# Minibinder mutations against ribosome-binding factor A

The target is ribosome-binding factor A from Candidatus Doudnabacteria.

Target sequence: MSRRTEKVASLIQHEVGEFIIKLELPALTTISKVEITPDLKWGKLWVTVMGDDKEQKEVLSILGENLPELQRSLNQKLEMKFVPRIKFVLDHGEEYAAKINELLRKAHESR

Starting binder: QSLSAYQSSDLVEFLEQQYPDVDEGTVESLLDVVEEAVESPDGEELVRRFAREQGFSPKVARRLVLFLRYVRRERAEAAAQ

Computed backbone of the complex, before any changes:
Amino acid sequence: MSRRTEKVASLIQHEVGEFIIKLELPALTTISKVEITPDLKWGKLWVTVMGDDKEQKEVLSILGENLPELQRSLNQKLEMKFVPRIKFVLDHGEEYAAKINELLRKAHESR
Amino acid sequence: QSLSAYQSSDLVEFLEQQYPDVDEGTVESLLDVVEEAVESPDGEELVRRFAREQGFSPKVARRLVLFLRYVRRERAEAAAQ
């Protein structure tokens, strides 16, 4: 990411963290990373959820239901000409990375 | 049994996201409290007391208790296998 997109990502991460803590989420939830397109039109918010599959789905549902309010808050607080339209994506973290590494190992062994 | 590196990393990330200026000692104390709380019948109160002593908001305290419950459920499921 460029320095401009890095600054925007940092501001978004802070504001979203402040927003999420106010929600009645069923599990401890953090933003693991923010990816902003170079044109600043789109932002992807990766979230980790310390919960089972049901809790993870519920968290994503609640975040989605509150996304319009969050987007309005970002538009107001960031005082920027272009504020990215955001969406939430589940980040499985090290568990997902471990699964990917195992799949790569298996693919290597099949050589 | 201690928290996994995965559980510890996510807990630390959560705390630092809520309190960017939190010192390392407070982070280490939280990890110690949660590890004790997982094994304690009064674990939820241990976590809440720690949060109050540190000045964490009630909403943050609630998230920490949810984390504790999740860790306990995972351990109970693993023991049943």
């Amino acid at each position: 990411m460029s320095r401009r997109t890095e600054k925007v990502a940092s501001l978004i991460q802070h504001e979203v963290g402040e927003f999420i803590i106010k929600l009645e989420l069923p599990a401890l939830t953090t933003i693991s990373k923010v990816e902003i397109t170079p044109d600043l039109k789109w932002g992807k918010l990766w979230v980790t959820v310390m919960g089972d599959d049901k809790e993870q789905k519920e968290v994503l549902s609640i975040l989605g239901e509150n996304l319009p309010e969050l987007q309005r808050s970002l538009n107001q607080k960031l005082e920027m000409k272009f504020v990215p339209r955001i969406k939430f994506v589940l980040d499985h973290g090290e568990e997902y990375a471990a699964k990917i590494n195992e799949l790569l190992r298996k693919a290597h062994e099949s050589r | 049994q201690s928290l996994s590196a995965y559980q510890s990393s996510d807990l630390v990330e959560f705390l630092e996201q809520q309190y960017p200026d939190v010192d390392e000692g407070t982070v280490e104390s939280l990890l110690d409290v949660v590890e004790e709380a997982v094994e304690s019948p009064d674990g939820e109160e241990l976590v809440r007391r720690f949060a109050r002593e540190q000045g964490f908001s009630p909403k943050v305290a609630r998230r920490l208790v949810l984390f504790l419950r999740y860790v306990r459920r995972e351990r109970a499921e693993a023991a049943a296998q």

Nothing here is measured in a lab: every structure and every effect is a computed prediction.

## Trial 1: K59P

Q: What happens when Lys59, in the binder's fourth helix, becomes proline?

A: The mutation is predicted to stabilize the complex. Lys59 lies against the target's Ile21 and Lys22, while Pro59 touches only Ile21. Removing a positive charge near Lys22 may help, as may stiffening the backbone. K59P is carried forward, and this design becomes the incumbent, the one to beat.

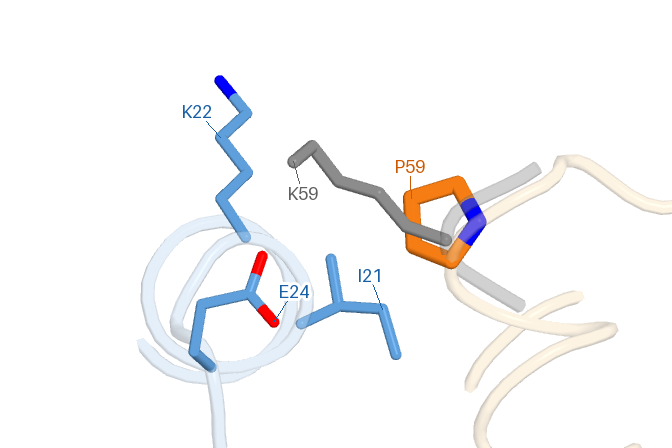
K59P beside target Ile21, Lys22 and Glu24, with the old side chain gray, the new one orange and the target's residues blue. In every panel, a dashed line is a polar contact in that particular model; the description keeps to bonds found in a majority of the models.

## Trial 2: Y6L and F14W

Q: How does the binder's first helix take leucine at 6 together with tryptophan at 14?

A: This variant is predicted to bind worse. Position 6 leaves the target's Glu94 and Glu95 for Tyr96, Lys99, Ile100 and Leu103, and binder Asp10 and Glu13 gain salt bridges to Lys99. Trp14 keeps target Leu28 and reaches Thr30, but loses Ile21, as does binder Gln18. The new contacts apparently fail to repay the lost hydrophobic packing, though neither mutation can be blamed alone. Both are dropped.

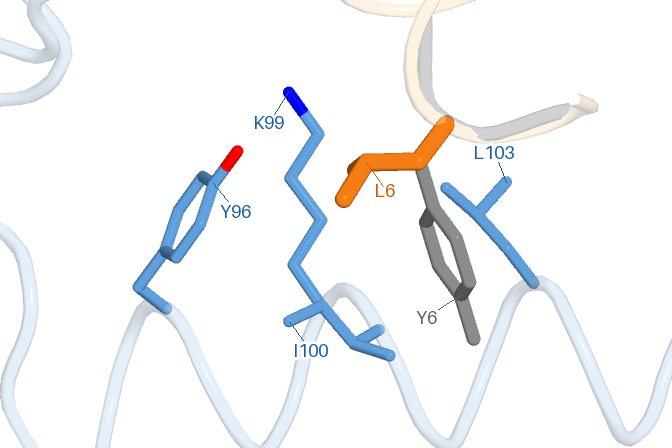
Y6L near target Tyr96, Lys99, Ile100 and Leu103, with the old binder laid onto the new pose.

## Trial 3: R73H

Q: Can histidine stand in for Arg73 in the binder's fourth helix?

A: The swap is predicted to be strongly deleterious. Arg73 forms a salt bridge with the target's Glu55, whereas the variant cannot be placed reliably on the target. Histidine is shorter and mostly uncharged, so it probably cannot maintain that pairing. Arg73 stays.

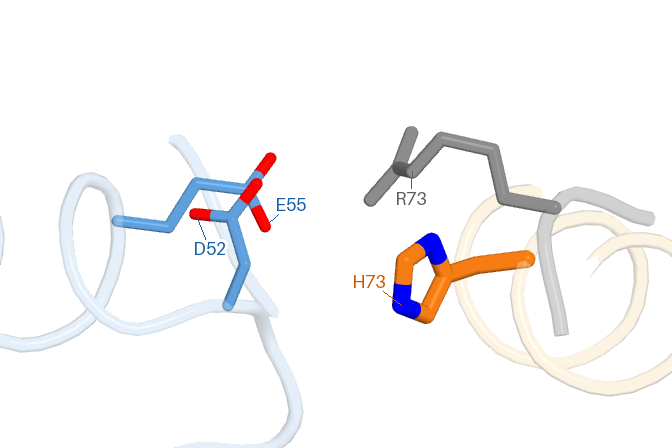
R73H with target Asp52 and Glu55.

## Trial 4: R62V and L66F

Q: What about valine at 62 and phenylalanine at 66, a turn apart on that helix?

A: Together they are predicted to destabilize the complex greatly. Binder Arg62 forms a salt bridge with target Glu24 and a hydrogen bond to the backbone of Leu25, while Leu66 rests on Pro26 and Ala27. Valine's side chain can make neither polar contact, and phenylalanine adds bulk. With no trustworthy pose, this trial cannot separate the two effects. The incumbent stands.

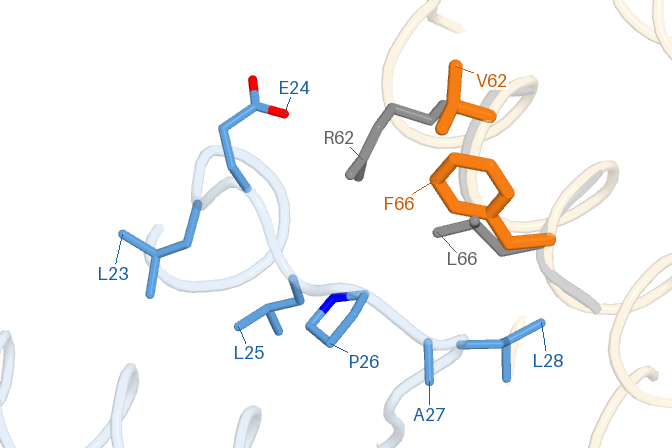
R62V and L66F laid onto the earlier pose, along target Leu23 to Leu28.

## Trial 5: L66K and Y70F

Q: Suppose binder Leu66 becomes lysine while Tyr70, one turn along, becomes phenylalanine?

A: Far worse binding is predicted, and the binder's placement becomes uncertain. Lysine brings a charge where leucine covers the target's nonpolar Pro26 and Ala27. Phenylalanine removes the hydroxyl from a ring that sits on target Met50 and Gly51. Either could matter, and neither is kept.

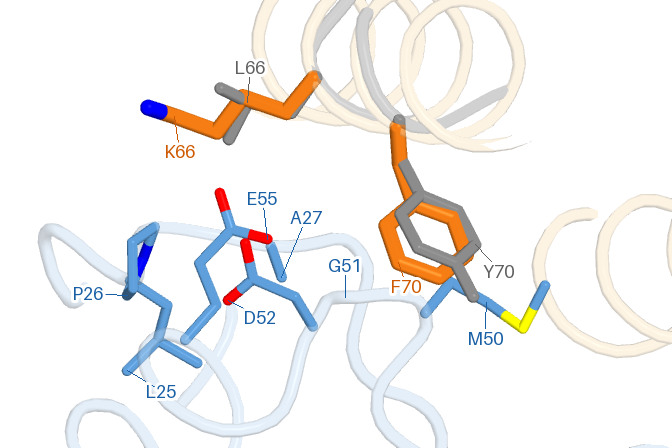
L66K and Y70F laid onto the earlier pose, near target Pro26, Ala27, Met50 and Gly51.

## Trial 6: R62V

Q: What does valine at binder position 62 do by itself?

A: Alone, it is predicted to be severely deleterious, again with no dependable pose. It is therefore enough to account for trial 4, leaving the effect of L66F unknown. Losing arginine's bonds to target Glu24 and Leu25 may contribute, as may valine's poor fit to a helix. Arg62 remains.

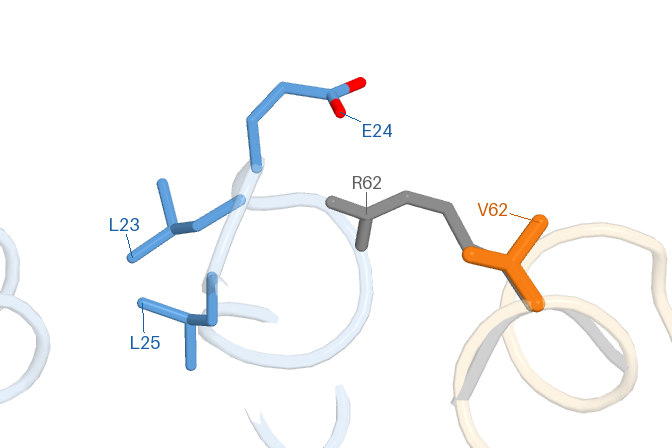
R62V laid onto the earlier pose, beside target Leu23, Glu24 and Leu25.

## Trial 7: E28Q and E45R

Q: What follows when Glu28 in the binder's second helix becomes glutamine, and Glu45 in its third becomes arginine?

A: The pair is predicted to be beneficial. Neither position holds a steady contact with the target before or after, so contacts do not explain the gain. A less negative binder might suit the target's acidic residues, or fold more favorably. Both mutations enter the incumbent, with the credit undivided.

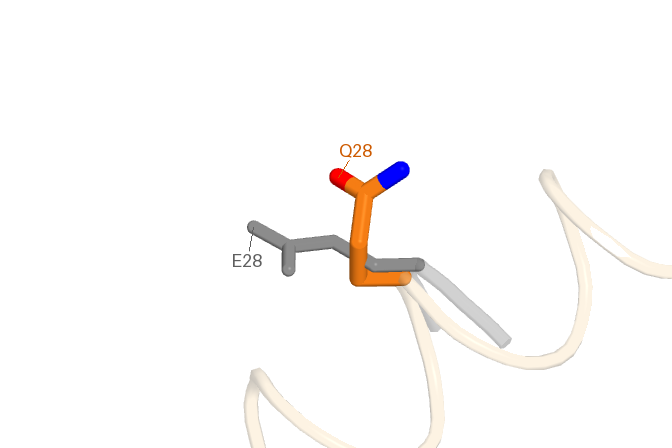
E28Q, with no target residue close enough to be drawn.

## Trial 8: L66Y

Q: How does tyrosine fare in place of the binder's Leu66?

A: It is predicted to destabilize the complex. Tyr66 still lies on target Pro26 and Ala27, but binder Arg62 loses its salt bridge to Glu24, and binder Arg63 no longer touches Leu25. The larger ring seems to disturb its neighbors' hold on this target loop. Leucine is retained.

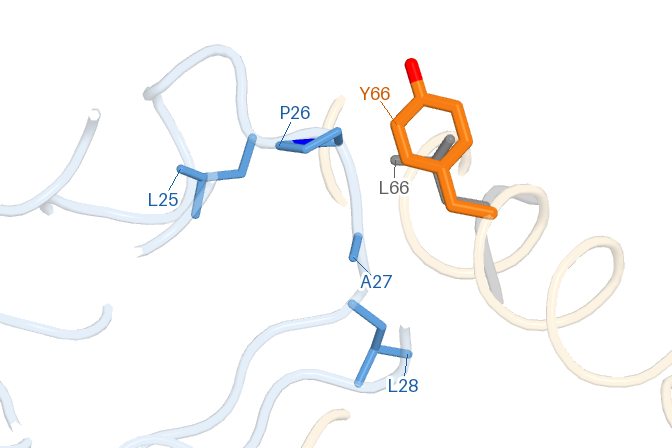
L66Y against target Leu25, Pro26, Ala27 and Leu28.

## Trial 9: E13R

Q: What does reversing the charge at position 13, in the binder's first helix, do?

A: The variant is predicted to bind far better. Glu13 touches the target's Thr30, and Arg13 extends along that strand to Ser32 as well. Binder Asp10 gains a hydrogen bond to target Thr48, and binder Tyr6 now meets Met50. Arg13 shows no salt bridge to the target, so the benefit may come from shedding a negative charge and seating the helix better. E13R joins the incumbent.

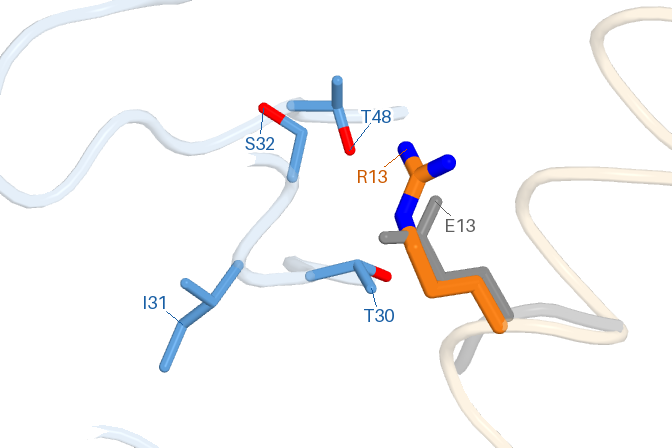
E13R with target Thr30, Ile31, Ser32 and Thr48.

## Trial 10: Q17F and R73K

Q: What if Gln17 in the binder's first helix becomes phenylalanine, and Arg73 becomes lysine?

A: A large destabilization is predicted, with no convincing placement on the target. Phenylalanine cannot reproduce Gln17's hydrogen bond to the backbone of target Ile31. Lysine keeps the charge that pairs with target Glu55 but has less reach. Trial 3 makes position 73 a suspect, though the bulky ring could equally be responsible. Both are discarded.

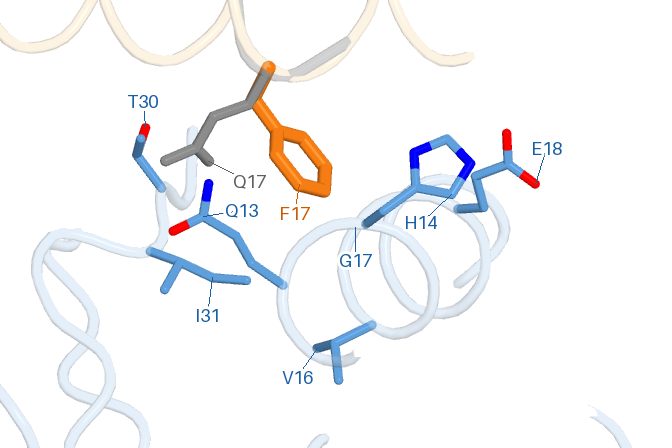
Q17F laid onto the earlier pose, near target Gln13, Gly17, Thr30 and Ile31.

## Trial 11: D10K

Q: What comes of reversing the charge at Asp10, in the binder's first helix?

A: The change is predicted to be neutral. Asp10 hydrogen-bonds to target Thr48 and touches Met50. Lys10 lies against both and trades the hydrogen bond for a salt bridge with Glu94. Meanwhile, binder Arg13 leaves target Ser32 and bonds to the Ile31 backbone. Gains and losses appear to cancel, and Asp10 stays.

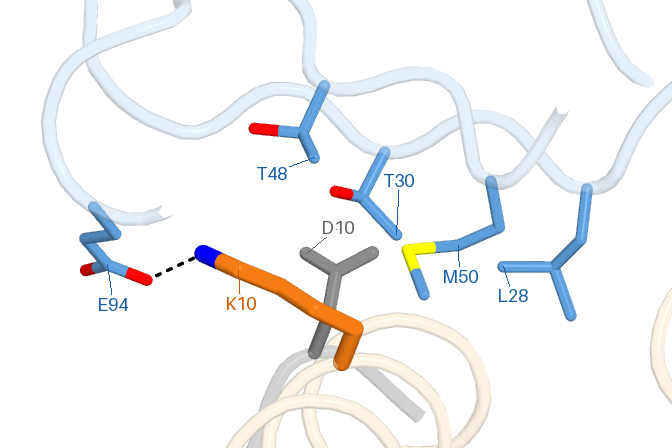
D10K among target Thr30, Thr48, Met50 and Glu94.

## Trial 12: Q17I and R62S

Q: How does the binder respond to isoleucine at 17 combined with serine at 62?

A: It is predicted to bind about as well as the incumbent. Ile17 loses the backbone hydrogen bond but packs against target Ile31 and Gln13, and binder Gln18 gains a bond to the backbone of target Gly17. Ser62 makes no lasting contact. Arg62's bonds are thus dispensable in this combination, perhaps because serine is tolerated or because the first helix compensates. Neither mutation is adopted.

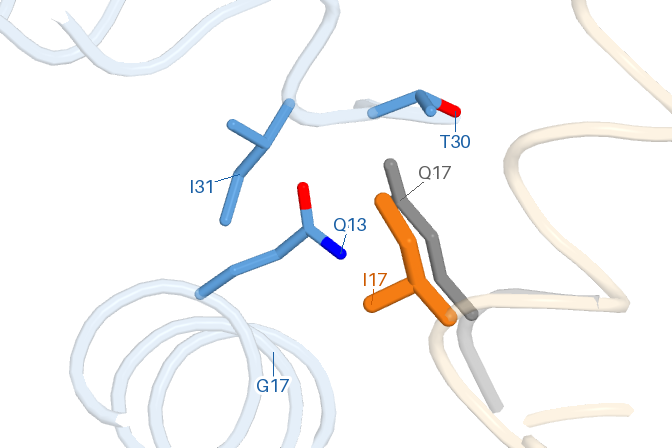
Q17I with target Gln13, Gly17, Thr30 and Ile31.

## Trial 13: D10Q

Q: What happens with uncharged glutamine at binder position 10?

A: The predicted effect is neutral. Gln10 hydrogen-bonds to target Thr30 and Glu94 instead of Thr48, while still touching Thr48 and Met50. Binder Arg13 also gains a salt bridge to Glu94. Extra polar contacts bring no clear advantage, possibly because they only replace bonds to water. The incumbent is unchanged.

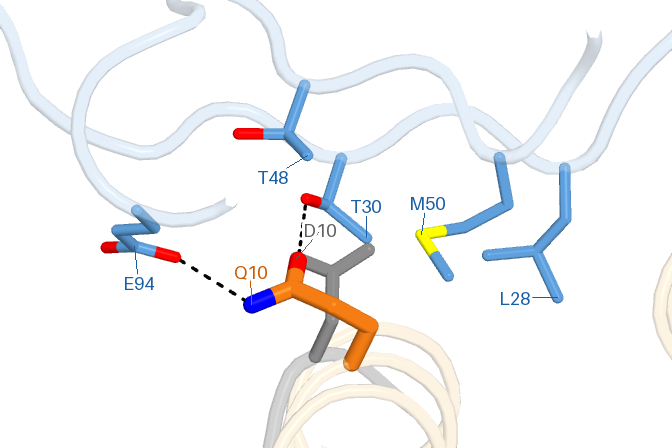
D10Q among target Thr30, Thr48, Met50 and Glu94.

## Trial 14: R62M

Q: Can methionine, long but uncharged, replace the binder's Arg62?

A: This mutation is predicted to destabilize the complex sharply. Met62 keeps no steady contact with target Glu24 or Leu25. Next door, binder Arg63 loses its hydrogen bond to the backbone of target Ile20 and its packing on Leu25. Length alone seems insufficient, and the disruption of Arg63 may add to the cost. Arg62 is kept.

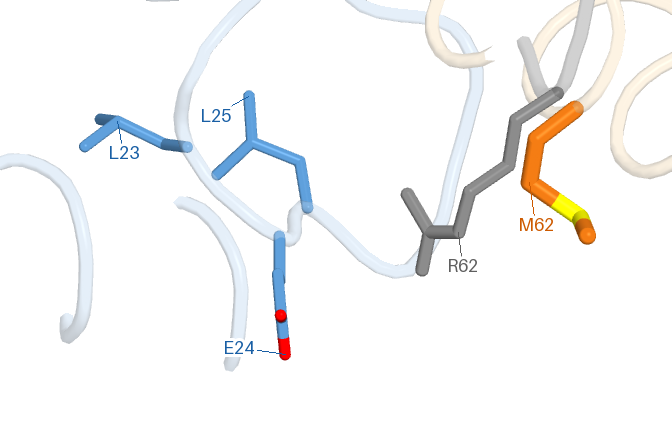
R62M beside target Leu23, Glu24 and Leu25.

## Trial 15: D10E

Q: Does lengthening the binder's Asp10 to glutamate matter?

A: Predicted binding is essentially unchanged. Glu10 hydrogen-bonds to target Thr30 rather than Thr48, and lies against Thr48 and Met50. One threonine partner appears as good as the other. The incumbent keeps aspartate.

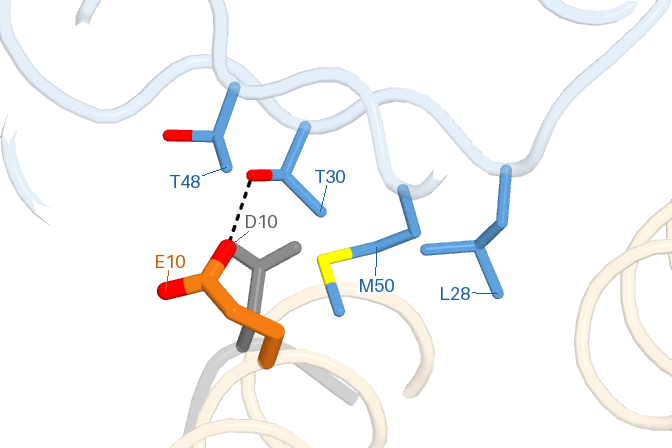
D10E with target Leu28, Thr30, Thr48 and Met50.

## Trial 16: R13Q

Q: What if the binder's Arg13 gives way to glutamine?

A: The substitution is predicted to be neutral. Glutamine keeps the contact with target Thr30, loses Ser32 and adds a hydrogen bond to the Ile31 backbone. This suggests that trial 9's gain owes more to removing glutamate than to adding a positive charge. Arg13 stays in place.

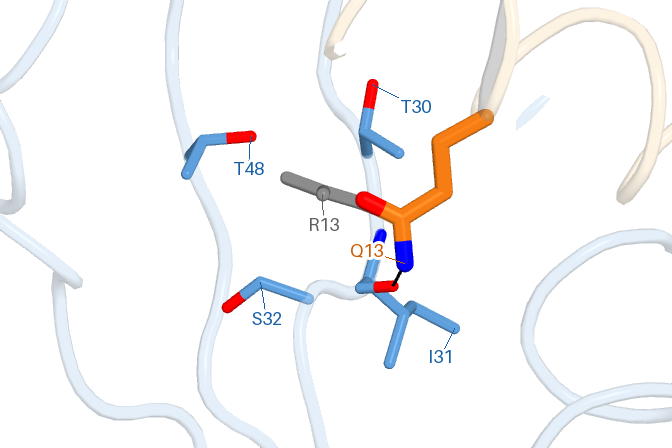
R13Q with target Thr30, Ile31, Ser32 and Thr48.

## Trial 17: D10Y

Q: How does an aromatic ring do at binder position 10?

A: Tyrosine is predicted to be highly deleterious. It packs against target Leu28, Thr30 and Met50 without the Thr48 hydrogen bond, and the pose shifts. Binder Tyr6 and Arg13 gain contacts, but Phe14 loses target Leu28, Val60 loses target Ile21, and Arg62 loses its bond to target Leu25. A site that accepts flexible polar side chains apparently cannot fit the ring without displacing the binder. The mutation is rejected.

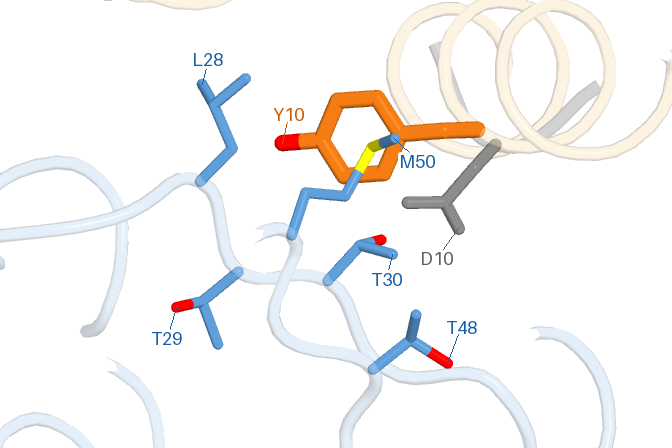
D10Y against target Leu28, Thr30, Thr48 and Met50.

## Trial 18: S4K

Q: What does lysine do at Ser4, in the loop ahead of the binder's first helix?

A: It is predicted to leave the complex about as stable as before. Neither serine nor lysine engages the target consistently, and the added charge brings no evident benefit. Ser4 remains.

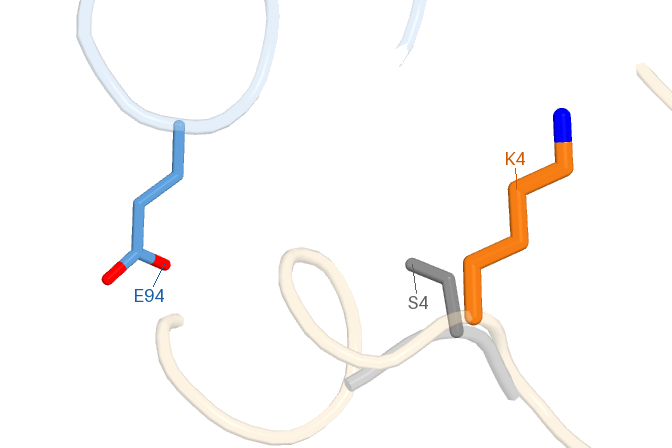
S4K with target Glu94.

## Trial 19: Q7G and R62N

Q: What results from glycine at 7, in the binder's first helix, together with asparagine at 62?

A: The variant is predicted to bind worse. Position 7 only grazes target Met50, before and after, while Asn62 lacks arginine's bonds to target Glu24 and Leu25. That loss may matter, but glycine may also loosen the helix, so the cause is unresolved. The incumbent holds.

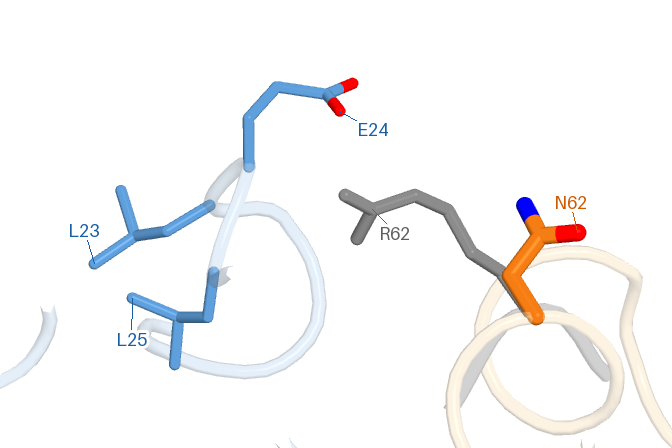
R62N beside target Leu23, Glu24 and Leu25.

## The overall best design

The best design comes from trial 9 and carries E13R, E28Q, E45R and K59P. It is predicted to bind far better than the starting binder, with a confidently modelled interface.

Final binder: QSLSAYQSSDLVRFLEQQYPDVDEGTVQSLLDVVEEAVESPDGERLVRRFAREQGFSPPVARRLVLFLRYVRRERAEAAAQ

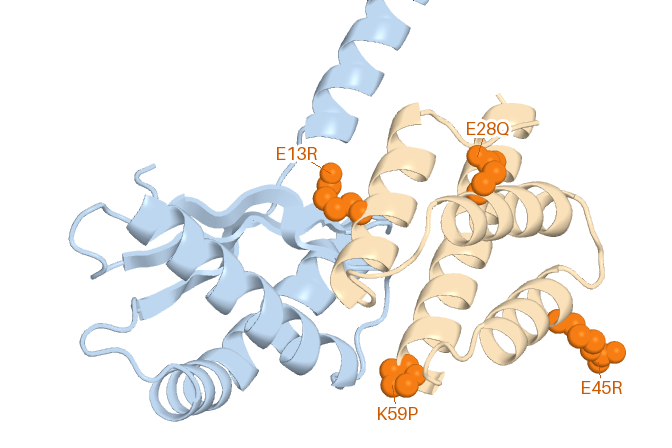
The final complex, with the target pale blue, the binder pale orange and the side chains that differ from the start as orange spheres.

## What this target wants from a binder

The predictions favor two helices that cover the target's nonpolar residues. Binder Phe14, Pro59 and Val60 meet target Ile21, Phe14 and Phe67 cover Leu28, and Tyr6, Phe67 and Tyr70 lie on Met50. Several of these are never mutated alone, so their value is inferred from contacts. Against target Pro26 and Ala27, leucine at binder position 66 is preferred to the larger tyrosine.

Three binder arginines supply polar anchors: Arg73 pairs with target Glu55, Arg62 with Glu24 and the Leu25 backbone, and the untested Arg63 with the backbone of Ile20, Ile21 and Leu23. Arginine is the safest predicted choice at 62, although serine is tolerated alongside Ile17.

Along the target's strands, the predictions favor arginine or glutamine over glutamate at binder position 13. Position 10 accepts aspartate, glutamate, glutamine or lysine, so size and flexibility seem to matter more than charge, and Gln17 offers a backbone hydrogen bond to target Ile31. Away from the interface, the binder's Gln28 and Arg45 are favored as a pair.

The predictions argue against tyrosine at binder positions 10 and 66, valine or methionine at 62, and histidine at 73. They also caution against gaining new contacts at the cost of the hold on target Ile21 through Leu28.